What does a binder meet at the heart of this site? His73 is the residue to notice first: an aromatic, polar side chain in a strand, sharing the surface with the oily, flexible methionines Met80, Met82 and Met106. Around them lie charged residues (Arg32, Arg81, Glu83) and a second histidine, His104. The target is the copper chaperone PCu(A)C from Paraglaciecola, whose family is known for handling copper in the assembly of respiratory enzymes.

Target sequence: MLLTARAFIATTLILISNIALAELHITQAKIRLLPPSVPNTSAYFTIENNGENDVTLIGGKADIANKVELHNHIMSGDVMRMEQQSAVIIPAGKTITFAPGGLHMMIFGLKQPLKKEQIVSLALMTKDGQQIKFDAHVVSPNQHRHH

What approaches it? A nanobody, a single antibody domain that binds mainly through three loops, CDR1, CDR2 and CDR3. Residues are numbered straight along each chain, not by an antibody scheme.

Starting nanobody: EVQLVESGGGLVQPGGSLRLSCAASGRTFSINAMAWFRQAPGQEREFVAGIIWIDGVTLYADSVRGRFTNSRDNSKNTLYLQMNSLRAEDTAVYYCAASTRISGFSLSKVSDYDYWGQGTLVTVSS

A model of the two together, with the target as the first chain:
Amino acid sequence: MLLTARAFIATTLILISNIALAELHITQAKIRLLPPSVPNTSAYFTIENNGENDVTLIGGKADIANKVELHNHIMSGDVMRMEQQSAVIIPAGKTITFAPGGLHMMIFGLKQPLKKEQIVSLALMTKDGQQIKFDAHVVSPNQHRHH
Amino acid sequence: EVQLVESGGGLVQPGGSLRLSCAASGRTFSINAMAWFRQAPGQEREFVAGIIWIDGVTLYADSVRGRFTNSRDNSKNTLYLQMNSLRAEDTAVYYCAASTRISGFSLSKVSDYDYWGQGTLVTVSS
């Protein structure tokens, strides 16, 4: 007569593993070095959206500057227009490049002159209120752009 | 305020070369684009070449592409136009223009430029 009731409390830990959605992945980020007397500059980078949803960019921030905006050079026939973009859509599964002659980040009101090879923290602002921070390298303009 | 002064115009034979200069002074830190326009007698001003100051992107009119080269010296706030293989149809008064607009403007549109020089005459004649 041995009635040992072992109550098995099986605590099933259900590890709900959400498949991690890929976020915006920013690479090759550069800031153009300009003469110290110029209070504005531009940044260029590549954005990969590895997630399942479109991401809408509405602007940017930089602690080194007063204001950051998204701009585009738009070719229509033989006319180049400079336009501020109130929104830039990064479609799910796509890569968008910010490059000279196209989309770029404008950085206004530098608080101090930039130095060659300096690393600067930048952020992109999304429509849903997120900040996507990344580092950019200060580089000199390409001397070979004129073949 | 920004002031622009052109120089380097003159008389040259067909096939010759000239280099125009445009010196900017005053509030030059506010300049976002500079361009060359030209006006022949009885004609409207036409775009020749322009440069966006911040990223160095350059646009040329088709009539001058391959013959004319924009360049700049940021330390002197000076825009240059090297004109090679000159033709009679290049005869015009050449104007330097600057824009302080950040967006909402076209590099080739006369009305989008805020500041103008007084012009320098280029005559291509044998």
């Amino acid at each position: 007569m041995l009635l040992t009731a072992r109550a098995f409390i099986a605590t099933t830990l259900i590890l709900i593993s959400n498949i991690a959605l890929a976020e915006l992945h920013i690479t090759q980020a550069k800031i153009r070095l300009l003469p110290p007397s110029v209070p504005n500059t531009s940044a260029y980078f590549t954005i990969e959206n590895n997630g399942e949803n479109d991401v809408t960019l509405i602007g940017g921030k930089a602690d080194i500057a007063n204001k950051v905006e998204l701009h585009n050079h738009i070719m229509s026939g033989d006319v180049m227009r400079m336009e501020q973009q109130s929104a830039v859509i990064i479609p799910a599964g796509k890569t968008i490049t910010f490059a000279p002659g196209g989309l770029h980040m404008m950085i206004f009101g530098l608080k101090q002159p930039l130095k060659k090879e300096q690393i600067v923290s930048l952020a992109l602002m999304t429509k849903d209120g997120q900040q996507i921070k990344f580092d950019a390298h200060v580089v000199s303009p390409n001397q070979h752009r004129h073949h | 305020e920004v002031q622009l002064v052109e120089s380097g115009g003159g008389l040259v034979q067909p096939g010759g070369s000239l280099r125009l200069s445009c010196a900017a002074s005053g509030r030059t830190f506010s300049i976002n684009a500079m361009a060359w326009f030209r006006q022949a007698p009885g004609q409207e001003r036409e775009f020749v070449a322009g440069i966006i100051w911040i990223d160095g992107v350059t646009l040329y009119a088709d009539s001058v592409r391959g013959r004319f080269t924009n360049s700049r010296d940021n330390s002197k706030n000076t825009l240059y136009l090297q004109m090679n293989s000159l033709r009679a149809e290049d005869t015009a008064v050449y104007y330097c223009a600057a824009s302080t607009r950040i967006s909402g403007f076209s590099l080739s549109k006369v009305s989008d430029y805020d500041y103008w020089g007084q012009g320098t005459l280029v005559t291509v004649s044998s």

How does it sit? CDR2 brings Ile52, Ile54, Asp55 and Val57 to the region of His73, while CDR3 lies along Met80 to Glu83, its backbone hydrogen-bonded to the target's backbone.

How far can the outcomes be trusted? Structures and binding effects alike come from a prediction model; none has been measured at the bench.

The starting nanobody is the first parent. Each trial changes the current parent, and a variant replaces it only if it is predicted to bind better.

### Trial 1: Phe105Ile

Can a branched aliphatic side chain stand in for the aromatic ring at the centre of CDR3? Phe105Ile comes out behind in the prediction, so the parent stays. In the parent, Phe105 lies against the target's Met82 and also hydrogen-bonds to it, backbone to backbone. With Ile105 the model settles on no reliable placement, so the new contacts can't be read. One inference is that isoleucine, being shorter, covers Met82 less well.

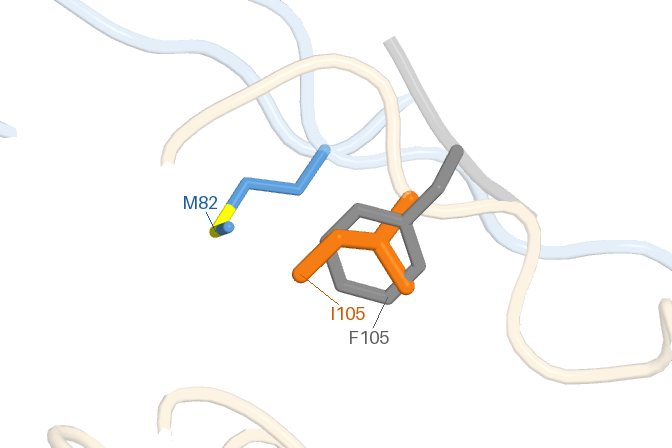
Phe105Ile in CDR3, with the old side chain in gray, the new one in orange and the target's Met82 in blue. The close-ups each come from a single predicted structure, whose polar contacts are dashed; some don't hold up in repeat predictions, and the text doesn't count them.

### Trial 2: Phe29Ala + Ser106Arg

What happens when CDR1 gives up a large ring while CDR3 takes on a positive charge? The pair of swaps brings a large predicted loss, and the parent is kept. Phe29 makes only slight contact with the target's Ser37 and Pro39, whereas Ser106 hydrogen-bonds to Arg81. Neither new side chain is placed reliably. Arg106 would bring a positive charge towards the positive Arg81, a plausible source of repulsion, but this trial can't divide the blame between the two swaps.

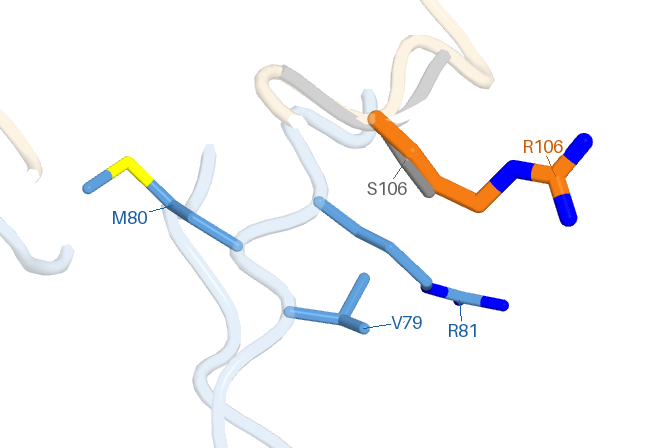
Ser106Arg in CDR3, near the target's Val79, Met80 and Arg81.

### Trial 3: Ser106Tyr

Does the same CDR3 position accept a big side chain if it carries no charge? Ser106Tyr is predicted to be harmless: it ranks level with the parent, which therefore stays. The serine's hydrogen bond to Arg81 disappears, and the tyrosine rests against Val79 and Arg81 instead. Nearby, the binder's Ser103 gains a hydrogen bond to the backbone of the target's Gln84. The likely reading is that the broad new contact makes up for the lost polar one.

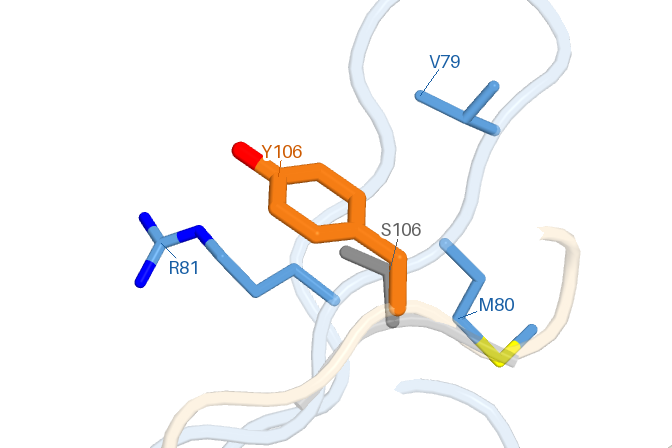
Ser106Tyr in CDR3, beside the target's Val79, Met80 and Arg81.

### Trial 4: Phe29Val

How much does the ring in CDR1 matter when it is the only thing altered? Predicted affinity falls with Phe29Val, and the parent carries on unchanged. Phe29 sits at the edge of the interface, lightly touching Ser37 and Pro39 of the target, and the model offers no dependable position for Val29. Such slight contacts don't fully explain the loss. Perhaps the smaller valine simply leaves this edge less well filled.

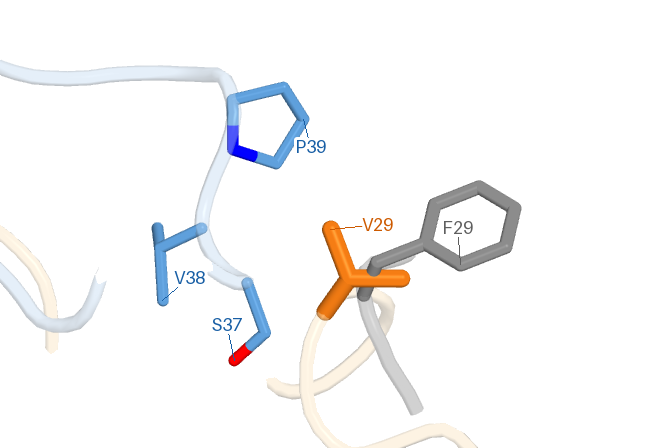
Phe29Val in CDR1, with the target's Ser37, Val38 and Pro39.

### Trial 5: Phe105Thr

If the side chain facing Met82 becomes small and partly polar, does the interface hold? Phe105Thr is predicted to be harmful, so Phe105 remains in the parent. The phenylalanine covers Met82 and pairs with it through the backbone; Thr105 has no trustworthy placement to compare. Like isoleucine at this position, threonine is shorter than phenylalanine, and it probably offers the oily methionine too little surface.

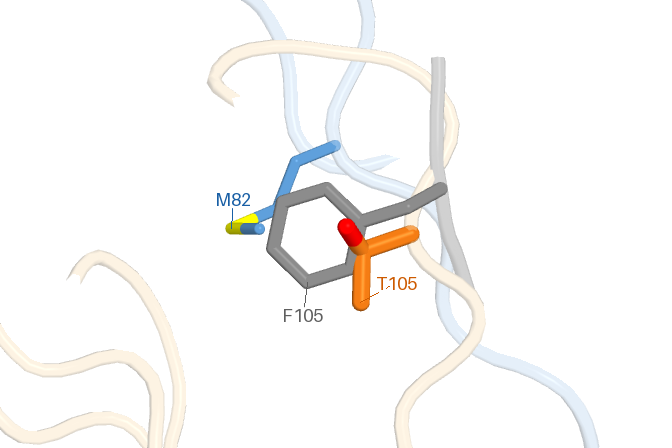
Phe105Thr in CDR3, facing the target's Met82.

### Trial 6: Phe29Ile + Ser108Met

Can a larger aliphatic residue serve in CDR1 while a long, oily one enters late in CDR3? This combination falls far behind in the prediction, and the parent is retained. Before the swaps, Phe29 grazes Ser37 and Pro39, and Ser108 lightly meets the target's Asp78 and Val79. Neither replacement is positioned with any certainty. Phe29Val alone is also predicted to be harmful, which casts some doubt on Ile29, but the share belonging to Met108 is unknown.

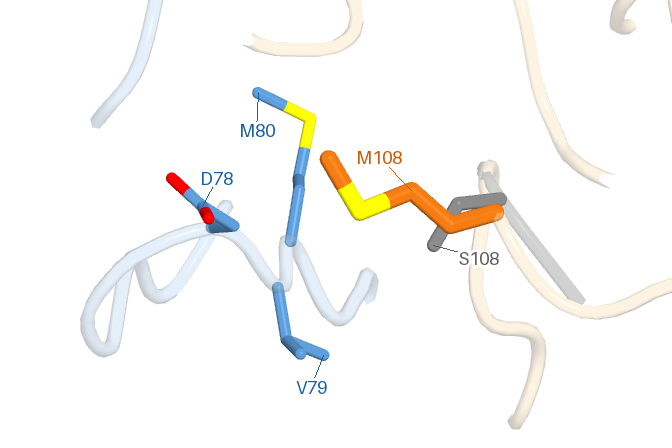
Ser108Met in CDR3, near the target's Asp78, Val79 and Met80.

### Trial 7: Ile52Thr

Should the CDR2 residue facing His73 and Met82 be oily, or smaller and more polar? Ile52Thr comes out ahead in the prediction and becomes the new parent. Ile52 rests against both target residues, while Thr52 touches them only lightly, so the gain doesn't come from more contact at this position. Ser103 also shifts, trading its contact with Glu83 for a hydrogen bond to the backbone of Gln84. That bond appears with Ser106Tyr too, without a predicted gain, so it is a weak explanation. More likely, a small, partly polar side chain is a better neighbour for His73.

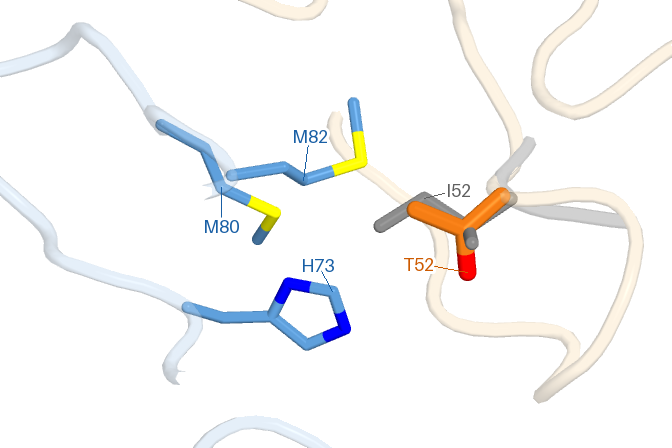
Ile52Thr in CDR2, with the target's His73, Met80 and Met82.

### Trial 8: Ser103Arg

Would a long, positive side chain in CDR3 profit from the acidic residues nearby? Ser103Arg ranks behind the parent, which keeps its serine. The arginine does find partners: a salt bridge with the target's Glu69, and both a hydrogen bond and close contact with Gln84. It also comes near the positive Lys67, and the binder's Leu107 loses its contact with Met82. Repulsion from Lys67 may outweigh the new attractions, a reminder that a salt bridge is no guarantee of a predicted gain.

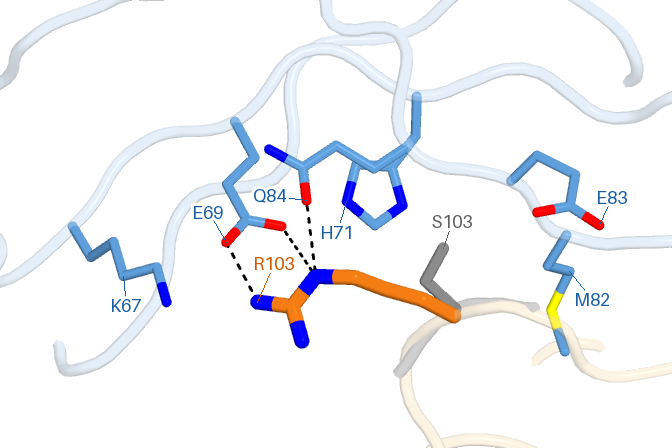
Ser103Arg in CDR3, among the target's Lys67, Glu69, Glu83 and Gln84.

### Trial 9: Gly104Arg

Is there room for a side chain where CDR3 has only a glycine? Gly104Arg brings a predicted loss, and the parent stays as it is. Both residues make the same backbone-to-backbone hydrogen bond with Met82, so the listed contacts don't account for the result. A cautious inference is that a large, charged side chain is poorly accommodated here, where glycine asks for almost no space.

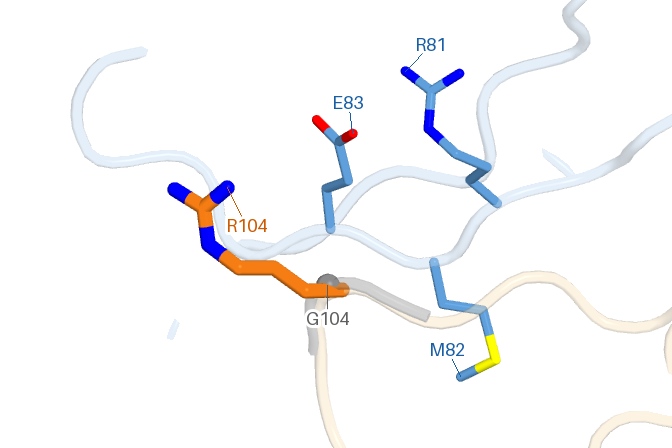
Gly104Arg in CDR3, near the target's Arg81, Met82 and Glu83.

### Trial 10: Asp55Glu + Ser106Thr

What if two side chains each grow slightly while keeping their chemical character? Together the swaps are predicted to be helpful, and both pass into the new parent. In CDR2, Asp55 hydrogen-bonds to His73. Glu55 keeps that bond, adds one to His104 and one from its own backbone to Arg32, and rests against His73, His104 and Met106. In CDR3, Thr106 preserves the serine's hydrogen bond to Arg81. There are small costs, as Ile54 leaves Leu34 and Leu107 leaves Met82. The longer reach of glutamate is the likelier source of the gain, though the two swaps are never separated.

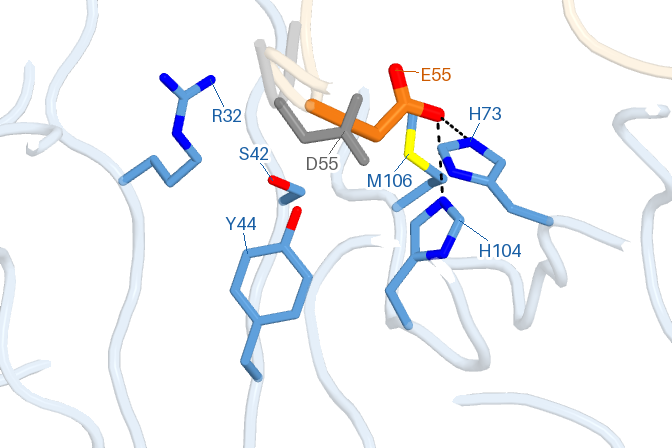
Asp55Glu in CDR2, with the target's Arg32, His73, His104 and Met106.

### Trial 11: Phe105Tyr + Val110Ala

Does a hydroxyl on the ring facing Met82 change anything, with a trimmed residue further along CDR3? The pair is predicted to be neutral, so the parent is not replaced. Tyr105 keeps both the contact and the backbone pairing with Met82, and position 110 has no steady contact with the target before or after. Elsewhere, Gly104 gains a backbone hydrogen bond to Arg81 and Leu107 moves from Met80 to Met82, while Ser103 loses its bond to Gln84. Tyrosine's similar size and ring fit the level result, although opposing effects from the two swaps can't be excluded.

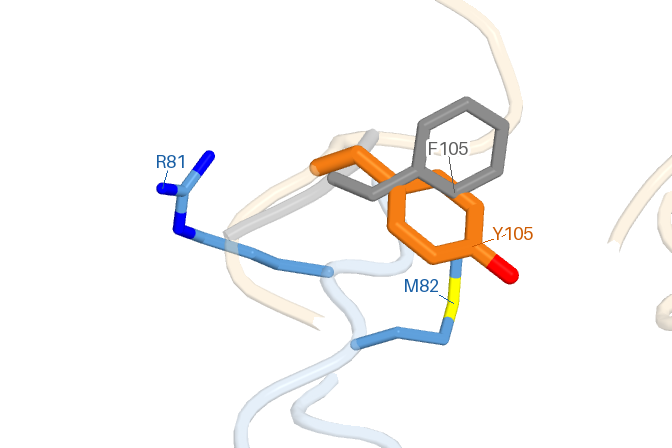
Phe105Tyr in CDR3, beside the target's Arg81 and Met82.

### Trial 12: Leu59Tyr

Can a larger aromatic side chain at the end of CDR2 exploit the nearby histidine? Leu59Tyr comes out behind, and Leu59 stays in the parent. Leu59 lies against Asp78 and Val79. Tyr59 gives these up for a hydrogen bond to His73 and contact with Met80. Meanwhile Val57 loses Met80 and Ser103 loses Gln84, despite new contacts made by Gly104 and Thr106. The bulkier ring probably disturbs its neighbours more than its own hydrogen bond repays.

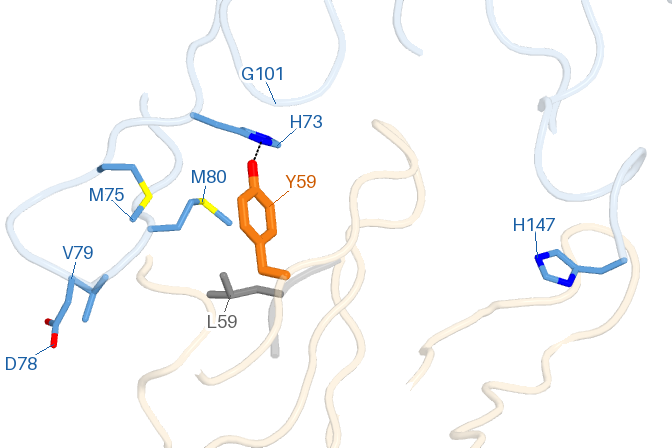
Leu59Tyr in CDR2, with the target's His73, Asp78, Val79 and Met80.

### Trial 13: Thr52Glu

Given a histidine nearby, would an acid serve better than threonine at position 52? Thr52Glu causes a large predicted loss, leaving the parent with Thr52. That threonine touches His73 and Met82, while the model finds no reliable arrangement for Glu52. The glutamate is both larger and charged, and oily Met82 is an unfavourable neighbour for a charge, which may be why it fails in the prediction.

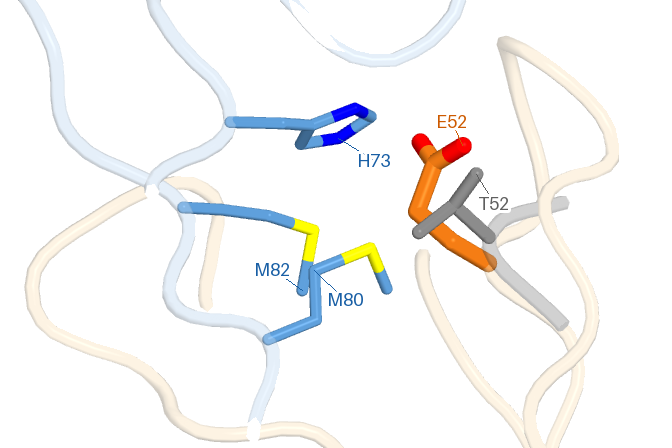
Thr52Glu in CDR2, near the target's His73, Met80 and Met82.

### Trial 14: Glu55Ile

Is it the bulk of Glu55 that matters, or its polar chemistry? With Glu55Ile, predicted affinity falls sharply, and the parent keeps its glutamate. The comparison is instructive: Ile55 still rests against His73, His104 and Met106, yet the hydrogen bonds to both histidines and the backbone bond to Arg32 are gone. Ile54 regains Leu34, while Thr52 loses His73. The inference is that oily contact can't replace the acid's polar bonds here.

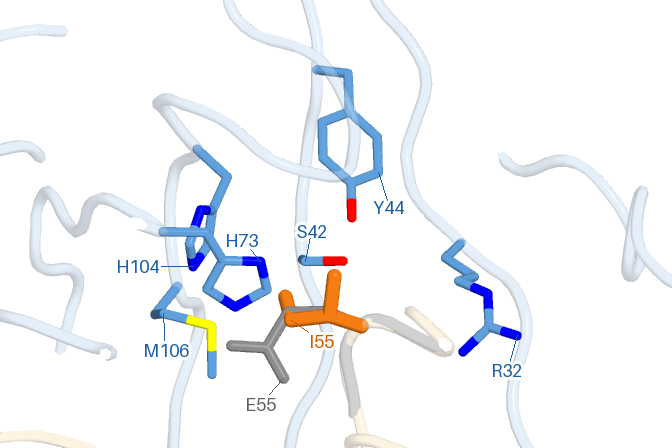
Glu55Ile in CDR2, with the target's Arg32, His73, His104 and Met106.

### Trial 15: Phe105Met

Could a flexible, unbranched side chain meet Met82 as well as a ring does? Phe105Met is a predicted gain, and the variant becomes the parent. Met105 keeps the same listed contacts as Phe105: it lies against Met82 and pairs with it through the backbone. The contact list therefore doesn't explain the improvement. Methionine is long, oily and flexible, so it may simply fit against the target's methionine more closely.

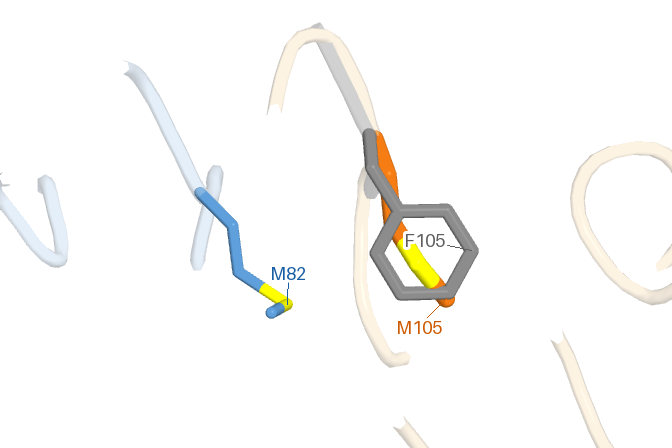
Phe105Met in CDR3, facing the target's Met82.

### Trial 16: Ser103Asp + Ser108Leu

What do a negative charge and an added oily side chain do to the two flanks of CDR3? The pair is predicted to be strongly harmful, so the parent remains. Asp103 retains the serine's contact with Glu83 and its bond to the backbone of Gln84, and Leu108 gains fuller contact with Val79. The visible losses lie elsewhere: Ile102 leaves Met106, and Leu107 no longer pairs with the backbone of Met80. Negative Asp103 beside negative Glu83 is a reasonable suspect, but Leu108 could be equally responsible.

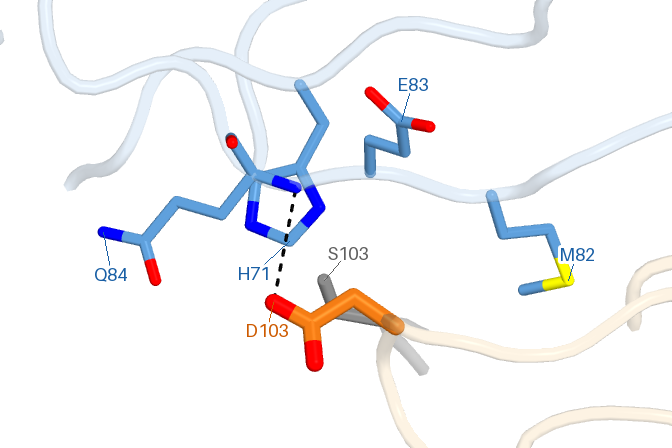
Ser103Asp in CDR3, near the target's His71, Met82, Glu83 and Gln84.

### Trial 17: Gly104Asn + Leu107Ser

Can CDR3 take a modest polar side chain at position 104 and lose an oily one at 107? This variant drops far behind the parent, which is unchanged. In the parent, Gly104 pairs with the backbone of Met82, while Leu107 pairs with the backbone of Met80 and covers its side chain. The model gives no dependable contacts for either replacement. Small, polar Ser107 would offer Met80 less oily surface, a likely contribution, but the effect of Asn104 can't be set apart.

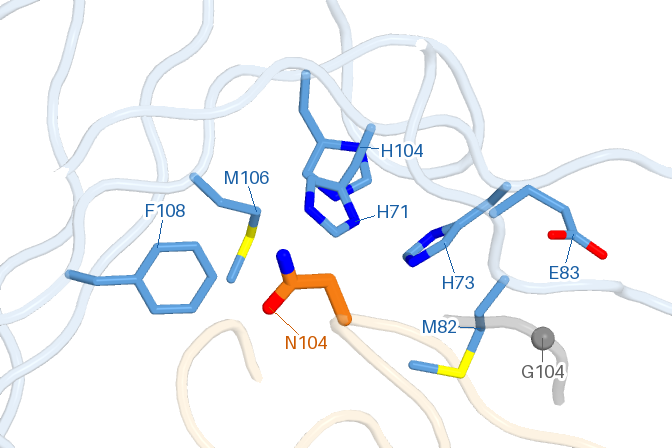
Gly104Asn in CDR3, laid onto the earlier design's pose, with the target's Met82, Glu83 and Met106.

### Trial 18: Ile54Met + Ser103Lys

Does methionine also suit CDR2, when CDR3 gains a positive charge at the same time? The two swaps together bring a large predicted loss, and the parent stands. Ile54 rests against Asn40, Thr41 and Met106 and hydrogen-bonds to Arg32 through its backbone; Ser103 touches Glu83 and bonds to the backbone of Gln84. The variant's own contacts are too uncertain to read. Arg103 alone is also predicted to be harmful, so another positive charge near Lys67 is suspect, but Met54 isn't cleared.

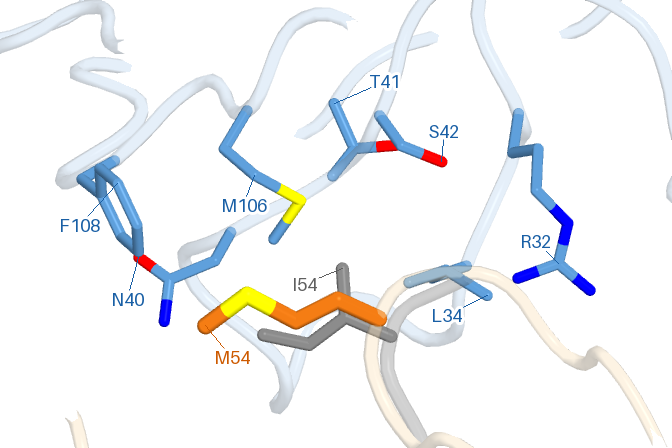
Ile54Met in CDR2, laid onto the earlier design's pose, with the target's Arg32, Asn40, Thr41 and Met106.

### Which design leads?

The best design is the parent set by Phe105Met, which also carries Ile52Thr, Asp55Glu and Ser106Thr. Its predicted improvement over the starting nanobody is large.

Final nanobody: EVQLVESGGGLVQPGGSLRLSCAASGRTFSINAMAWFRQAPGQEREFVAGITWIEGVTLYADSVRGRFTNSRDNSKNTLYLQMNSLRAEDTAVYYCAASTRISGMTLSKVSDYDYWGQGTLVTVSS

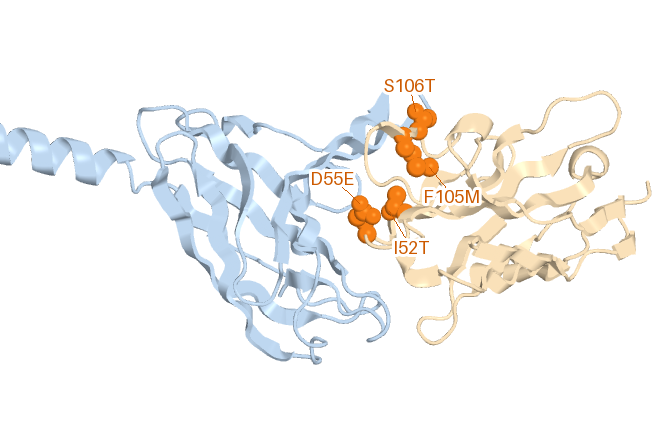
The whole final complex, target in pale blue and binder in pale orange, with the side chains that differ from the start shown as orange spheres.

### What does this target want from a binder?

Which positions carry the interface? In CDR2, the predictions favor a small, uncharged residue at 52, where threonine beats isoleucine and glutamate fails badly. At 55 they favor an acid that can hydrogen-bond to His73 and His104; isoleucine keeps the contact but loses the bonds. Leucine at 59 is preferred to tyrosine.

What should CDR3 offer? Its backbone pairs with Met80 and Met82, and position 105 needs a long or broad oily side chain. Methionine leads, phenylalanine follows, tyrosine looks tolerable in a pair, and the shorter isoleucine and threonine fall behind. Position 106 accepts threonine or tyrosine, while arginine is doubtful beside Arg81. Glycine at 104 is safer than arginine.

What is best avoided? Arginine at 103 is predicted to be harmful, and lysine or aspartate there appears only in poor pairs. Phe29 is worth keeping, although its contacts are slight. Changes at 54, 107 and 108 also occur only in losing pairs, so caution is wiser than a firm rule. One question stays open: the binder's Asp62 lies near the target's Asp78, a pairing of like charges that no trial addresses.